Biochemist: The target is a Peptidase C39 domain-containing protein from Pseudomonas.

Target sequence: MKPLITLQMQPCPTSCVSTCMAMIVERPTADLIKEFHQAYRDGDITLRNMLDFLGVGYTAFYSVDCPPLADEGVYLCTAPSLNIQAGNHQILIEVTDDGYFVFDPVRGREDRMFYVARGKGEGDPLAVDLGGFVVDAFVSRCQVLAARSGQPAEVA

Starting minibinder: SKRKFSPDEYYNTSRLLAFLVRRAHKSGDEEYKKEVMEYMKMLLEEYKDIPPMRKMIEKNMKELLQ

Predicted structure:
């Protein structure tokens, strides 16, 4: 089964969380950044607040002990930043019946290392096999589809 | 702009560092332990002016060396 996520590139070093949200709800990351990025950076909202505001159902995780990556859907994960200037880094792992897929929003930025699923770098010197991470939230396949069926703004 | 304390950032970073320290100890891999320490040094430089973050990072650095 093809993954639901289509990769989007974060436009700046600090917009990985907003870009991950944009990939889940299938909206341009610029819109999510405008709506949420400063409030998130200021500590006024959490990642879970963003999911709530976007109407996305999810399961939250608060411990070091992560769930098995067995249920189909999208895992929002925190990993070490590969590019020195950002600290920690948000990525998505999507699980399907065919396996798992890593979506790193830094991928595509010039000269920036990015995470891939183990062995999926295809010879790219900037690709790094994903190793250590913790899961922040899980959004099931049904929850992704439900979130995408809603209207992002009034048309009338 | 000036970074503010973020409880979400603190919580997620704390969990990540605890995981990395645990993994480094279980592996016995000294090269990996060095990589984790270098990462935490970069985090410390980023967060040195936010006391809860600085203290949490320093605690994990001490635990890594045990």
């Amino acid at each position: 089964m093809k993954p639901l996520i289509t990769l989007q590139m974060q436009p700046c070093p600090t917009s990985c969380v907003s870009t991950c949200m944009a990939m889940i709800v299938e909206r341009p990351t610029a819109d999510l950044i405008k709506e949420f990025h400063q409030a998130y950076r200021d500590g006024d909202i959490t990642l879970r607040n963003m999911l709530d505001f976007l109407g996305v159902g999810y399961t939250a995780f608060y411990s070091v002990d992560c769930p098995p990556l067995a249920d189909e859907g999208v895992y929002l994960c925190t990993a070490p930043s590969l590019n020195i200037q950002a600290g920690n880094h948000q990525i998505l792992i999507e699980v399907t019946d065919d396996g798992y897929f890593v979506f790193d929003p830094v991928r595509g930025r010039e000269d920036r290392m990015f995470y891939v699923a183990r062995g999926k770098g295809e010879g790219d010197p900037l690709a790094v096999d994903l190793g250590g991470f913790v899961v922040d939230a899980f959004v099931s396949r049904c929850q992704v589809l439900a979130a995408r069926s809603g209207q992002p703004a009034e048309v009338a | 702009s000036k970074r503010k304390f973020s409880p979400d950032e603190y919580y997620n970073t704390s969990r990540l560092l605890a995981f990395l320290v645990r993994r480094a100890h279980k592996s016995g891999d000294e090269e990996y332990k060095k990589e984790v320490m270098e990462y935490m040094k970069m985090l410390l430089e980023e967060y040195k002016d936010i006391p809860p973050m600085r203290k949490m990072i320093e605690k994990n650095m001490k635990e890594l060396l045990q």

Structural biologist: Every structure and every effect on binding we discuss is predicted by computation, not measured.

Biochemist: What happens with F19->T and Y39->N in the binder?

Structural biologist: There is a large predicted loss, so the starting design stays. F19, in helix 1, lies against target V64, G132 and V134. Y39, in helix 2, rests on target P80 and G87 and hydrogen-bonds to the G87 backbone. The variant cannot be placed reliably on the target. Removing both rings plausibly costs packing, but their effects cannot be separated.

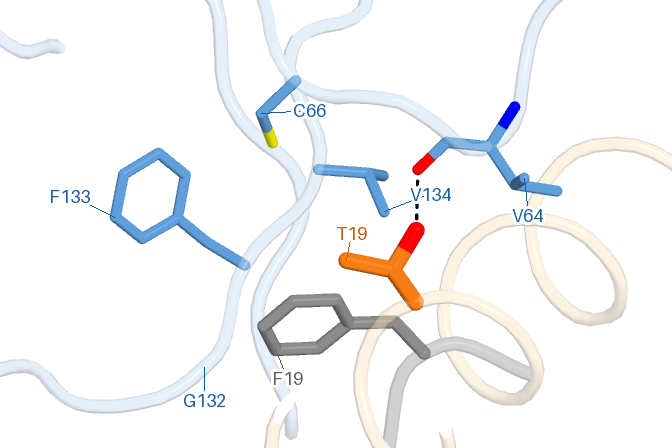
F19->T near target V64, G132 and V134, with the old side chain gray, the new one orange and target residues blue. The close-ups each come from a single predicted structure, whose polar contacts are dashed; the discussion ignores those that don't recur across predictions.

Biochemist: And S6->N, in the loop before helix 1?

Structural biologist: Predicted affinity is higher, making this the best design so far. Serine only grazes target Y40 and G43. Asparagine sits against G43 and hydrogen-bonds to the Y40 backbone, probably because its amide reaches farther than the hydroxyl.

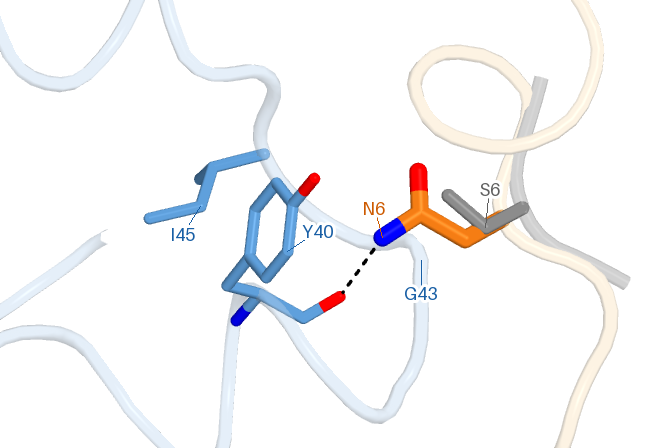
S6->N beside target Y40, G43 and I45.

Biochemist: What about Y11->G with N12->K, both in helix 1?

Structural biologist: This variant is predicted to bind more tightly, and both substitutions carry forward. Glycine gives up the tyrosine's packing and backbone hydrogen bond with target Y62. But where N12 meets only target T78, lysine lies along L47, T78 and D136 and hydrogen-bonds to Y40 and Q90. Elsewhere, binder E46 gains contact with target A86, while binder R15 loses hydrogen bonds to the backbone of target S63 and V135. A long, positive side chain seems suited to this site near acidic D136, though the gain belongs to the pair.

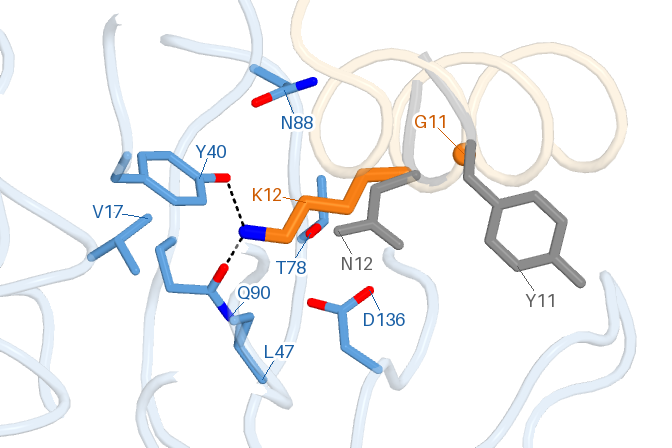
N12->K and Y11->G with target Y40, L47, T78, Q90 and D136.

Biochemist: How does D8->Y in helix 1 fare?

Structural biologist: Predicted affinity is about level with the best design so far, which keeps D8. Aspartate forms a salt bridge with target R48 and hydrogen bonds with Y40 and the L47 backbone, whereas tyrosine retains only packing on T46. Binder N6, K12 and E46 also lose contacts. Binder R15 gains hydrogen bonds to the backbone of target Y62, S63 and V135, which may compensate.

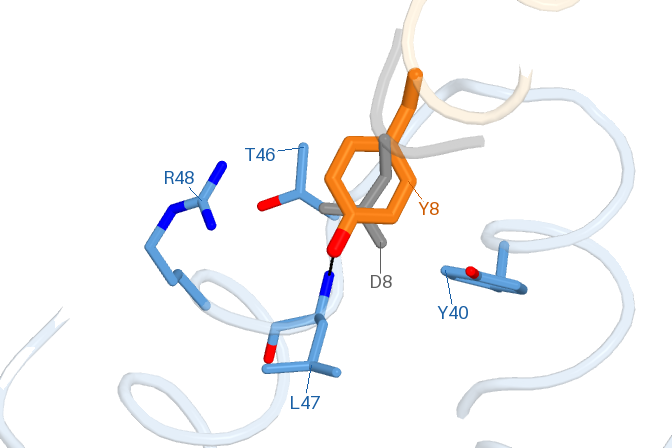
D8->Y among target Y40, T46, L47 and R48.

Biochemist: And K4->N together with P7->L?

Structural biologist: Predicted binding hardly changes, and neither is kept. Loop residue K4 loses its salt bridge to target D42, and leucine loses the contact that P7, at the start of helix 1, makes with target G43. These interactions appear dispensable.

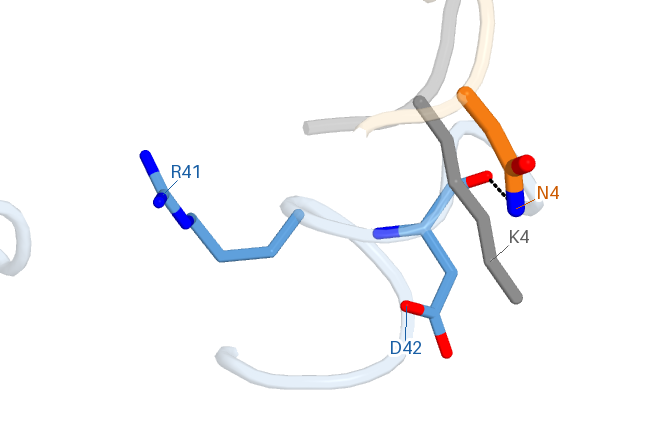
K4->N near target R41 and D42.

Biochemist: What do R22->M and N60->F do?

Structural biologist: They bring no clear predicted gain or loss, so both are left behind. Methionine removes the salt bridge from helix 1 to target D65, and position 60, in helix 3, has no stable target contact either way. Some packing by binder R15 and F19 also goes, while R15 gains hydrogen bonds to the target backbone.

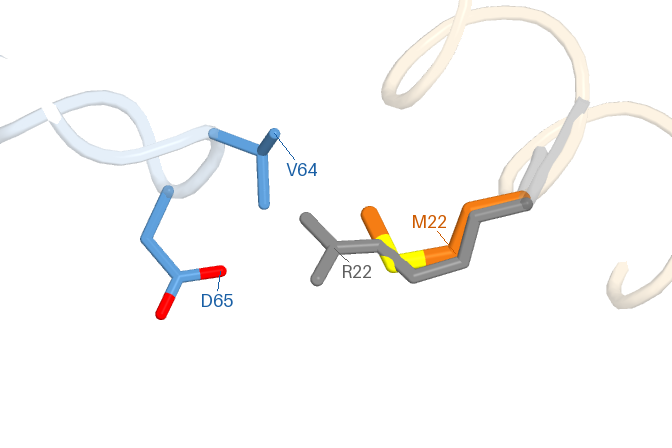
R22->M beside target V64 and D65.

Biochemist: What about R15->M, midway along helix 1?

Structural biologist: It is predicted to bind more weakly, so arginine stays. R15 lies against target Y62, S63 and V134 and forms a salt bridge with D136. With methionine the binder sits differently, and that side chain meets target T78, A79, P80 and F133 instead. The charge pair may help set the binder's orientation, something neutral methionine cannot reproduce.

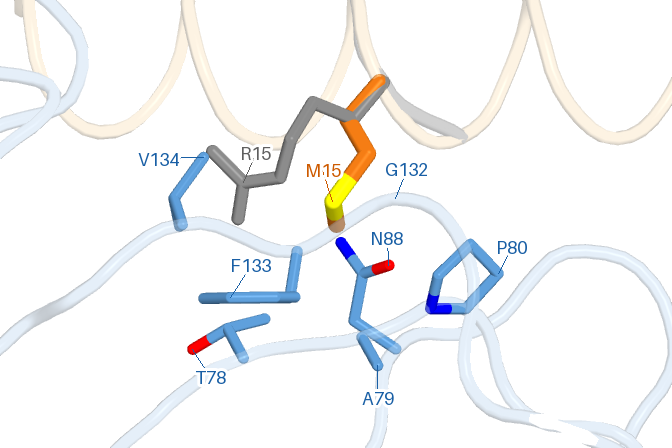
R15->M near target T78, A79, P80 and F133, with the old binder laid onto the new pose.

Biochemist: And F19->L with I57->V?

Structural biologist: That gives a predicted gain, and both join the best design so far. Leucine keeps the contacts with target V64, G132 and V134 and adds F133, while binder R23 gains contact with target G132. Position 57, in helix 3, makes no lasting target contact before or after. Leucine may fit this patch more easily than a rigid ring, but neither substitution is tested alone.

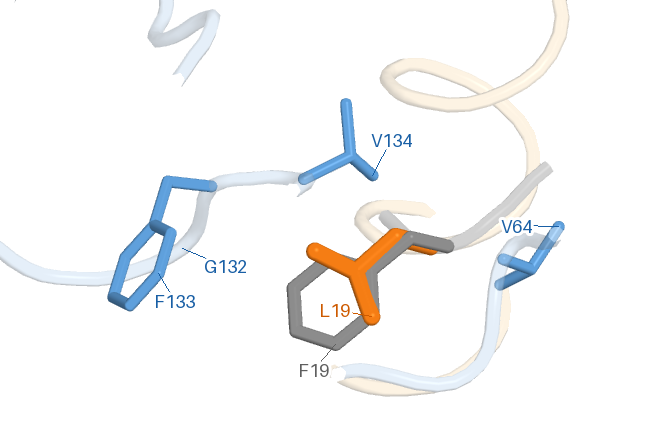
F19->L against target V64, G132, F133 and V134.

Biochemist: How about S1->N and K55->E?

Structural biologist: Predicted affinity is essentially unchanged, and neither carries forward. The binder's first residue only brushes target R41 in either form, and position 55, in helix 3, has no regular partner on the target. Binder D8 loses its salt bridge to target R48 at no evident cost.

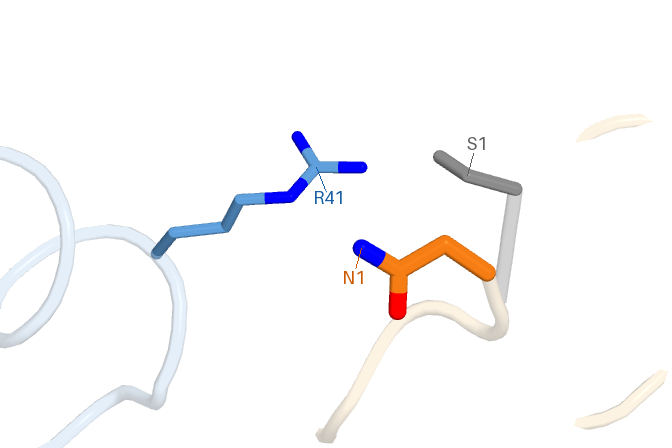
S1->N near target R41.

Biochemist: What does D8->E do?

Structural biologist: It leaves predicted binding much the same, so D8 remains. The longer acid keeps the salt bridge to target R48 and the hydrogen bond to the L47 backbone, but loses the one to Y40. Binder K12 trades its Y40 hydrogen bond and some packing for a hydrogen bond to target T78 and a salt bridge with D136. This polar network seems to allow several comparable arrangements.

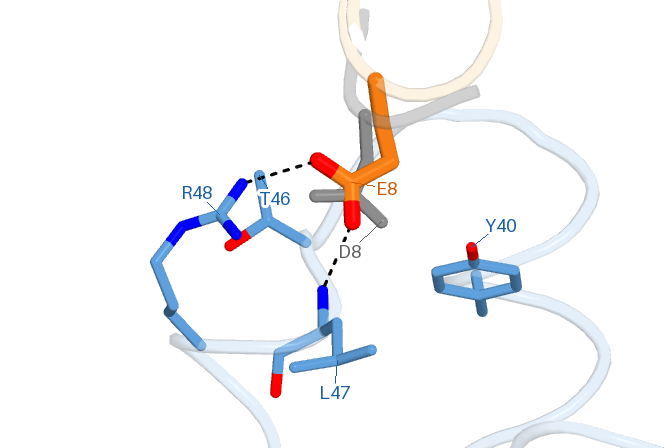
D8->E with target Y40, T46, L47 and R48.

Biochemist: And R15->P plus A18->Q, both in helix 1?

Structural biologist: Predicted affinity is far lower, and the pair is dropped. Both new residues touch target V64, but arginine's packing and its salt bridge to D136 are gone. Binder L19 also loses target V64, and binder D8 its bridge to R48. Proline lacks a backbone amide hydrogen and may distort the helix, although glutamine could share the blame.

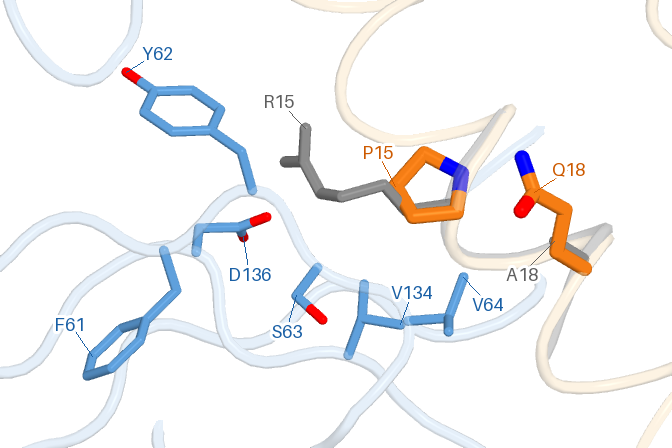
R15->P and A18->Q near target Y62, S63, V64, V134 and D136.

Biochemist: What comes of E9->T and K12->F in the same helix?

Structural biologist: A large predicted loss, so neither is kept. Position 9 only skims the target either way. Phenylalanine still meets target L47, T78 and D136, but cannot make lysine's hydrogen bonds to Y40 and Q90, and binder D8 loses its own to Y40. Filling this space without a polar tip is probably insufficient, though E9->T may contribute.

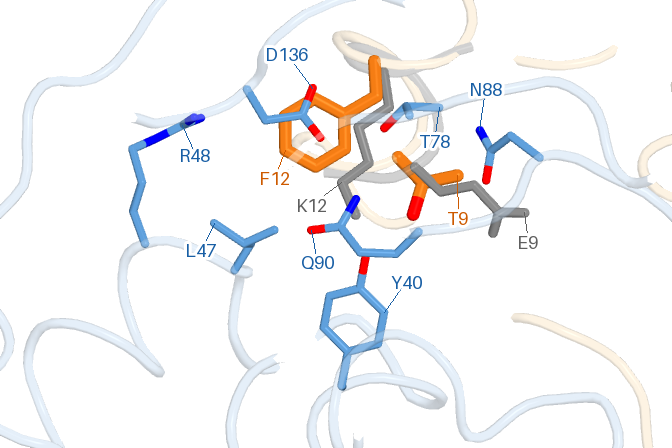
K12->F and E9->T with target Y40, L47, T78, N88, Q90 and D136.

Biochemist: And R15->I by itself?

Structural biologist: The variant is predicted to bind much more weakly, and R15 stays. The binder adopts a different pose, with isoleucine touching only target V134. As with methionine, a hydrophobic side chain apparently cannot replace arginine's combination of reach and charge.

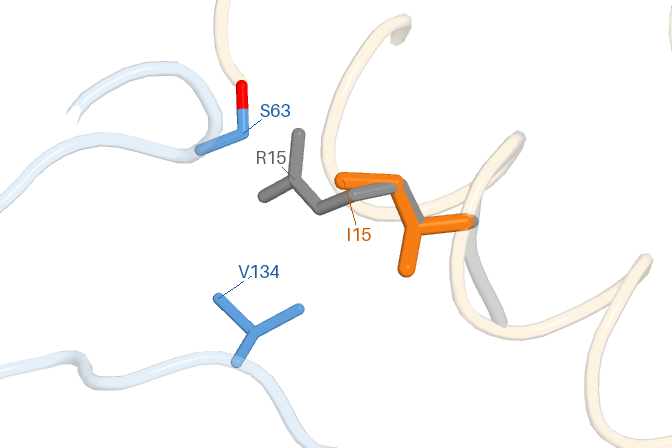
R15->I near target S63 and V134, with the old binder laid onto the new pose.

Biochemist: What about T13->Y with L20->K, also in helix 1?

Structural biologist: The predicted loss is large, and both are discarded. Tyrosine loses threonine's hydrogen bond to target N88. L20 lightly touches target P80 and G132, whereas lysine presses against P80 and hydrogen-bonds to the G87 backbone. The binder shifts, and its K12 changes partners. Either substitution could be responsible, and new contacts evidently need not mean a better fit.

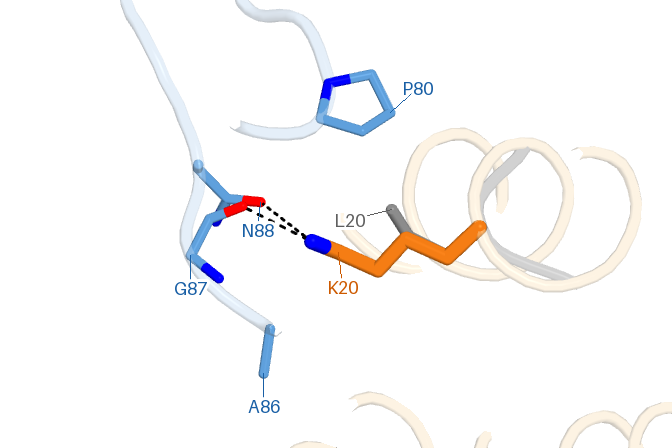
L20->K near target P80, G87 and N88, with the old binder laid onto the new pose.

Biochemist: How does L20->N fare alone?

Structural biologist: Predicted affinity is much lower, so leucine remains. No dependable bound arrangement emerges, and leucine's faint contacts with target P80 and G132 do not explain so large an effect. Its hydrophobicity and preference for helices may support the binder's own structure.

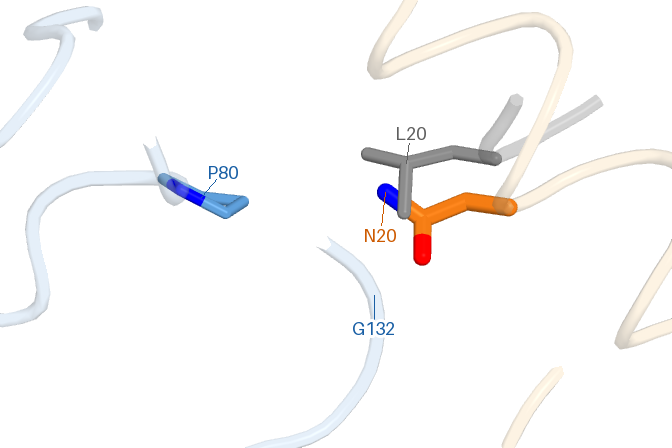
L20->N beside target P80 and G132.

Biochemist: And L19->S with E58->K?

Structural biologist: This variant is predicted to bind about as tightly as the best design so far, which stands. Serine loses target G132, F133 and V134, but keeps V64 and hydrogen-bonds to its backbone. Position 58, in helix 3, stays free of stable target contacts. New contacts from binder R15, L16 and A18 may offset the losses, which include the bridge from binder D8 to target R48. Position 19 apparently need not be hydrophobic.

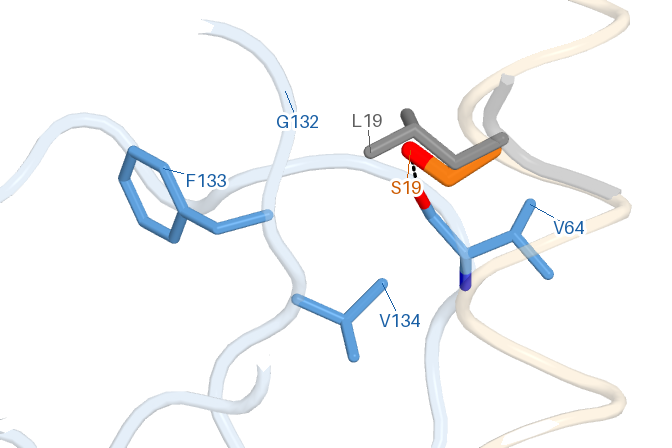
L19->S with target V64, G132, F133 and V134.

Biochemist: What happens with S27->T and M42->Q?

Structural biologist: Predicted affinity holds about steady, and neither is adopted. Position 27, in helix 1, has no persistent target contact in either form. M42, in helix 2, only grazes target S81, I84 and G87, so glutamine probably gives up little by leaving them. Binder D8 again loses its bridge to target R48.

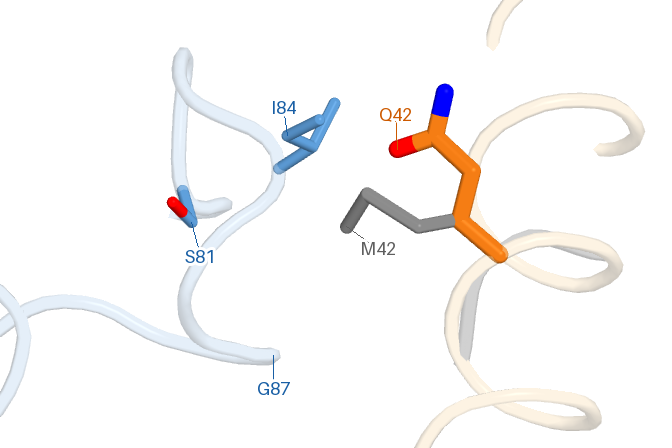
M42->Q near target S81, I84 and G87.

Biochemist: And K12->D?

Structural biologist: That is a predicted loss, so lysine stays. Aspartate loses the hydrogen bonds to target Y40 and Q90 and the packing along L47 and T78, and puts a negative charge near D136. Binder D8 also loses its hold on target Y40. Shorter reach and charge repulsion are the likely causes.

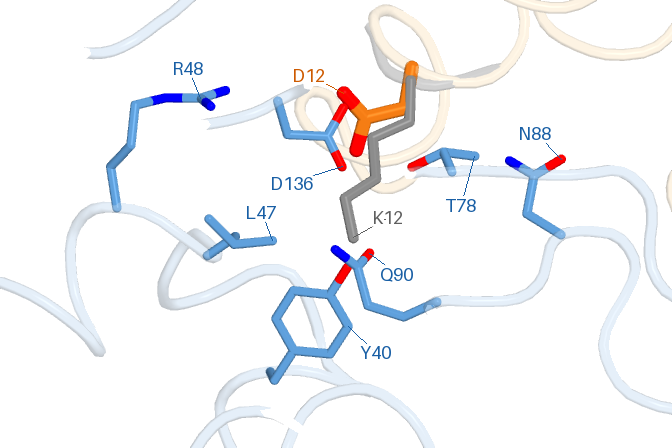
K12->D among target Y40, L47, T78, Q90 and D136.

Biochemist: Which design is best overall?

Structural biologist: The one carrying S6->N, Y11->G, N12->K, F19->L and I57->V. Its predicted affinity is far higher than the starting design's, and its interface is modelled with confidence.

Its sequence: SKRKFNPDEYGKTSRLLALLVRRAHKSGDEEYKKEVMEYMKMLLEEYKDIPPMRKMVEKNMKELLQ

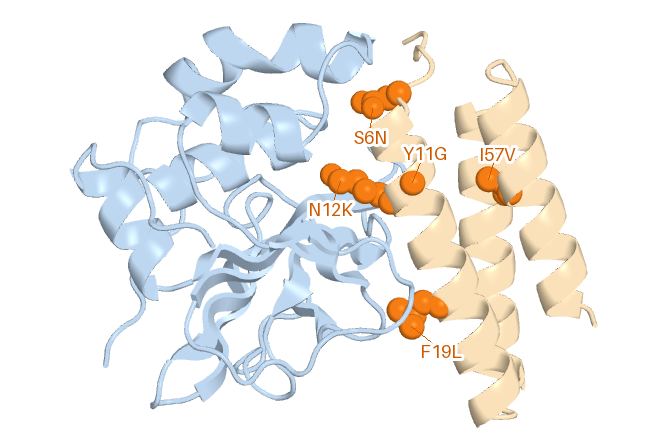
The whole final complex, with the target pale blue, the binder pale orange and side chains that differ from the start as orange spheres.

Biochemist: So what does this target want from a binder?

Structural biologist: The predictions favor an interface carried by helix 1, with long, positive side chains at binder positions 12 and 15 near target D136. Lysine at 12 reaches target Y40 and Q90, while arginine at 15 makes the salt bridge and lies against Y62, S63 and V134. They also favor asparagine at 6, reaching the target's Y40 backbone, and leucine at 20. Leucine at 19 suits the patch around target V64 and V134, though serine appears tolerated.

The best design also keeps binder T13 on target N88, binder L16 on target A79 and P80, and binder Y39 and L43 on target G87, although none is tested alone. Position 8 accepts aspartate, glutamate or tyrosine, and the salt bridges to target D42, R48 and D65 each seem optional.

The predictions argue against an acid at 12, methionine or isoleucine at 15, and asparagine at 20. Less certainly, since they come from paired substitutions, they also disfavor phenylalanine at 12, proline at 15, lysine at 20, tyrosine at 13 and asparagine at 39.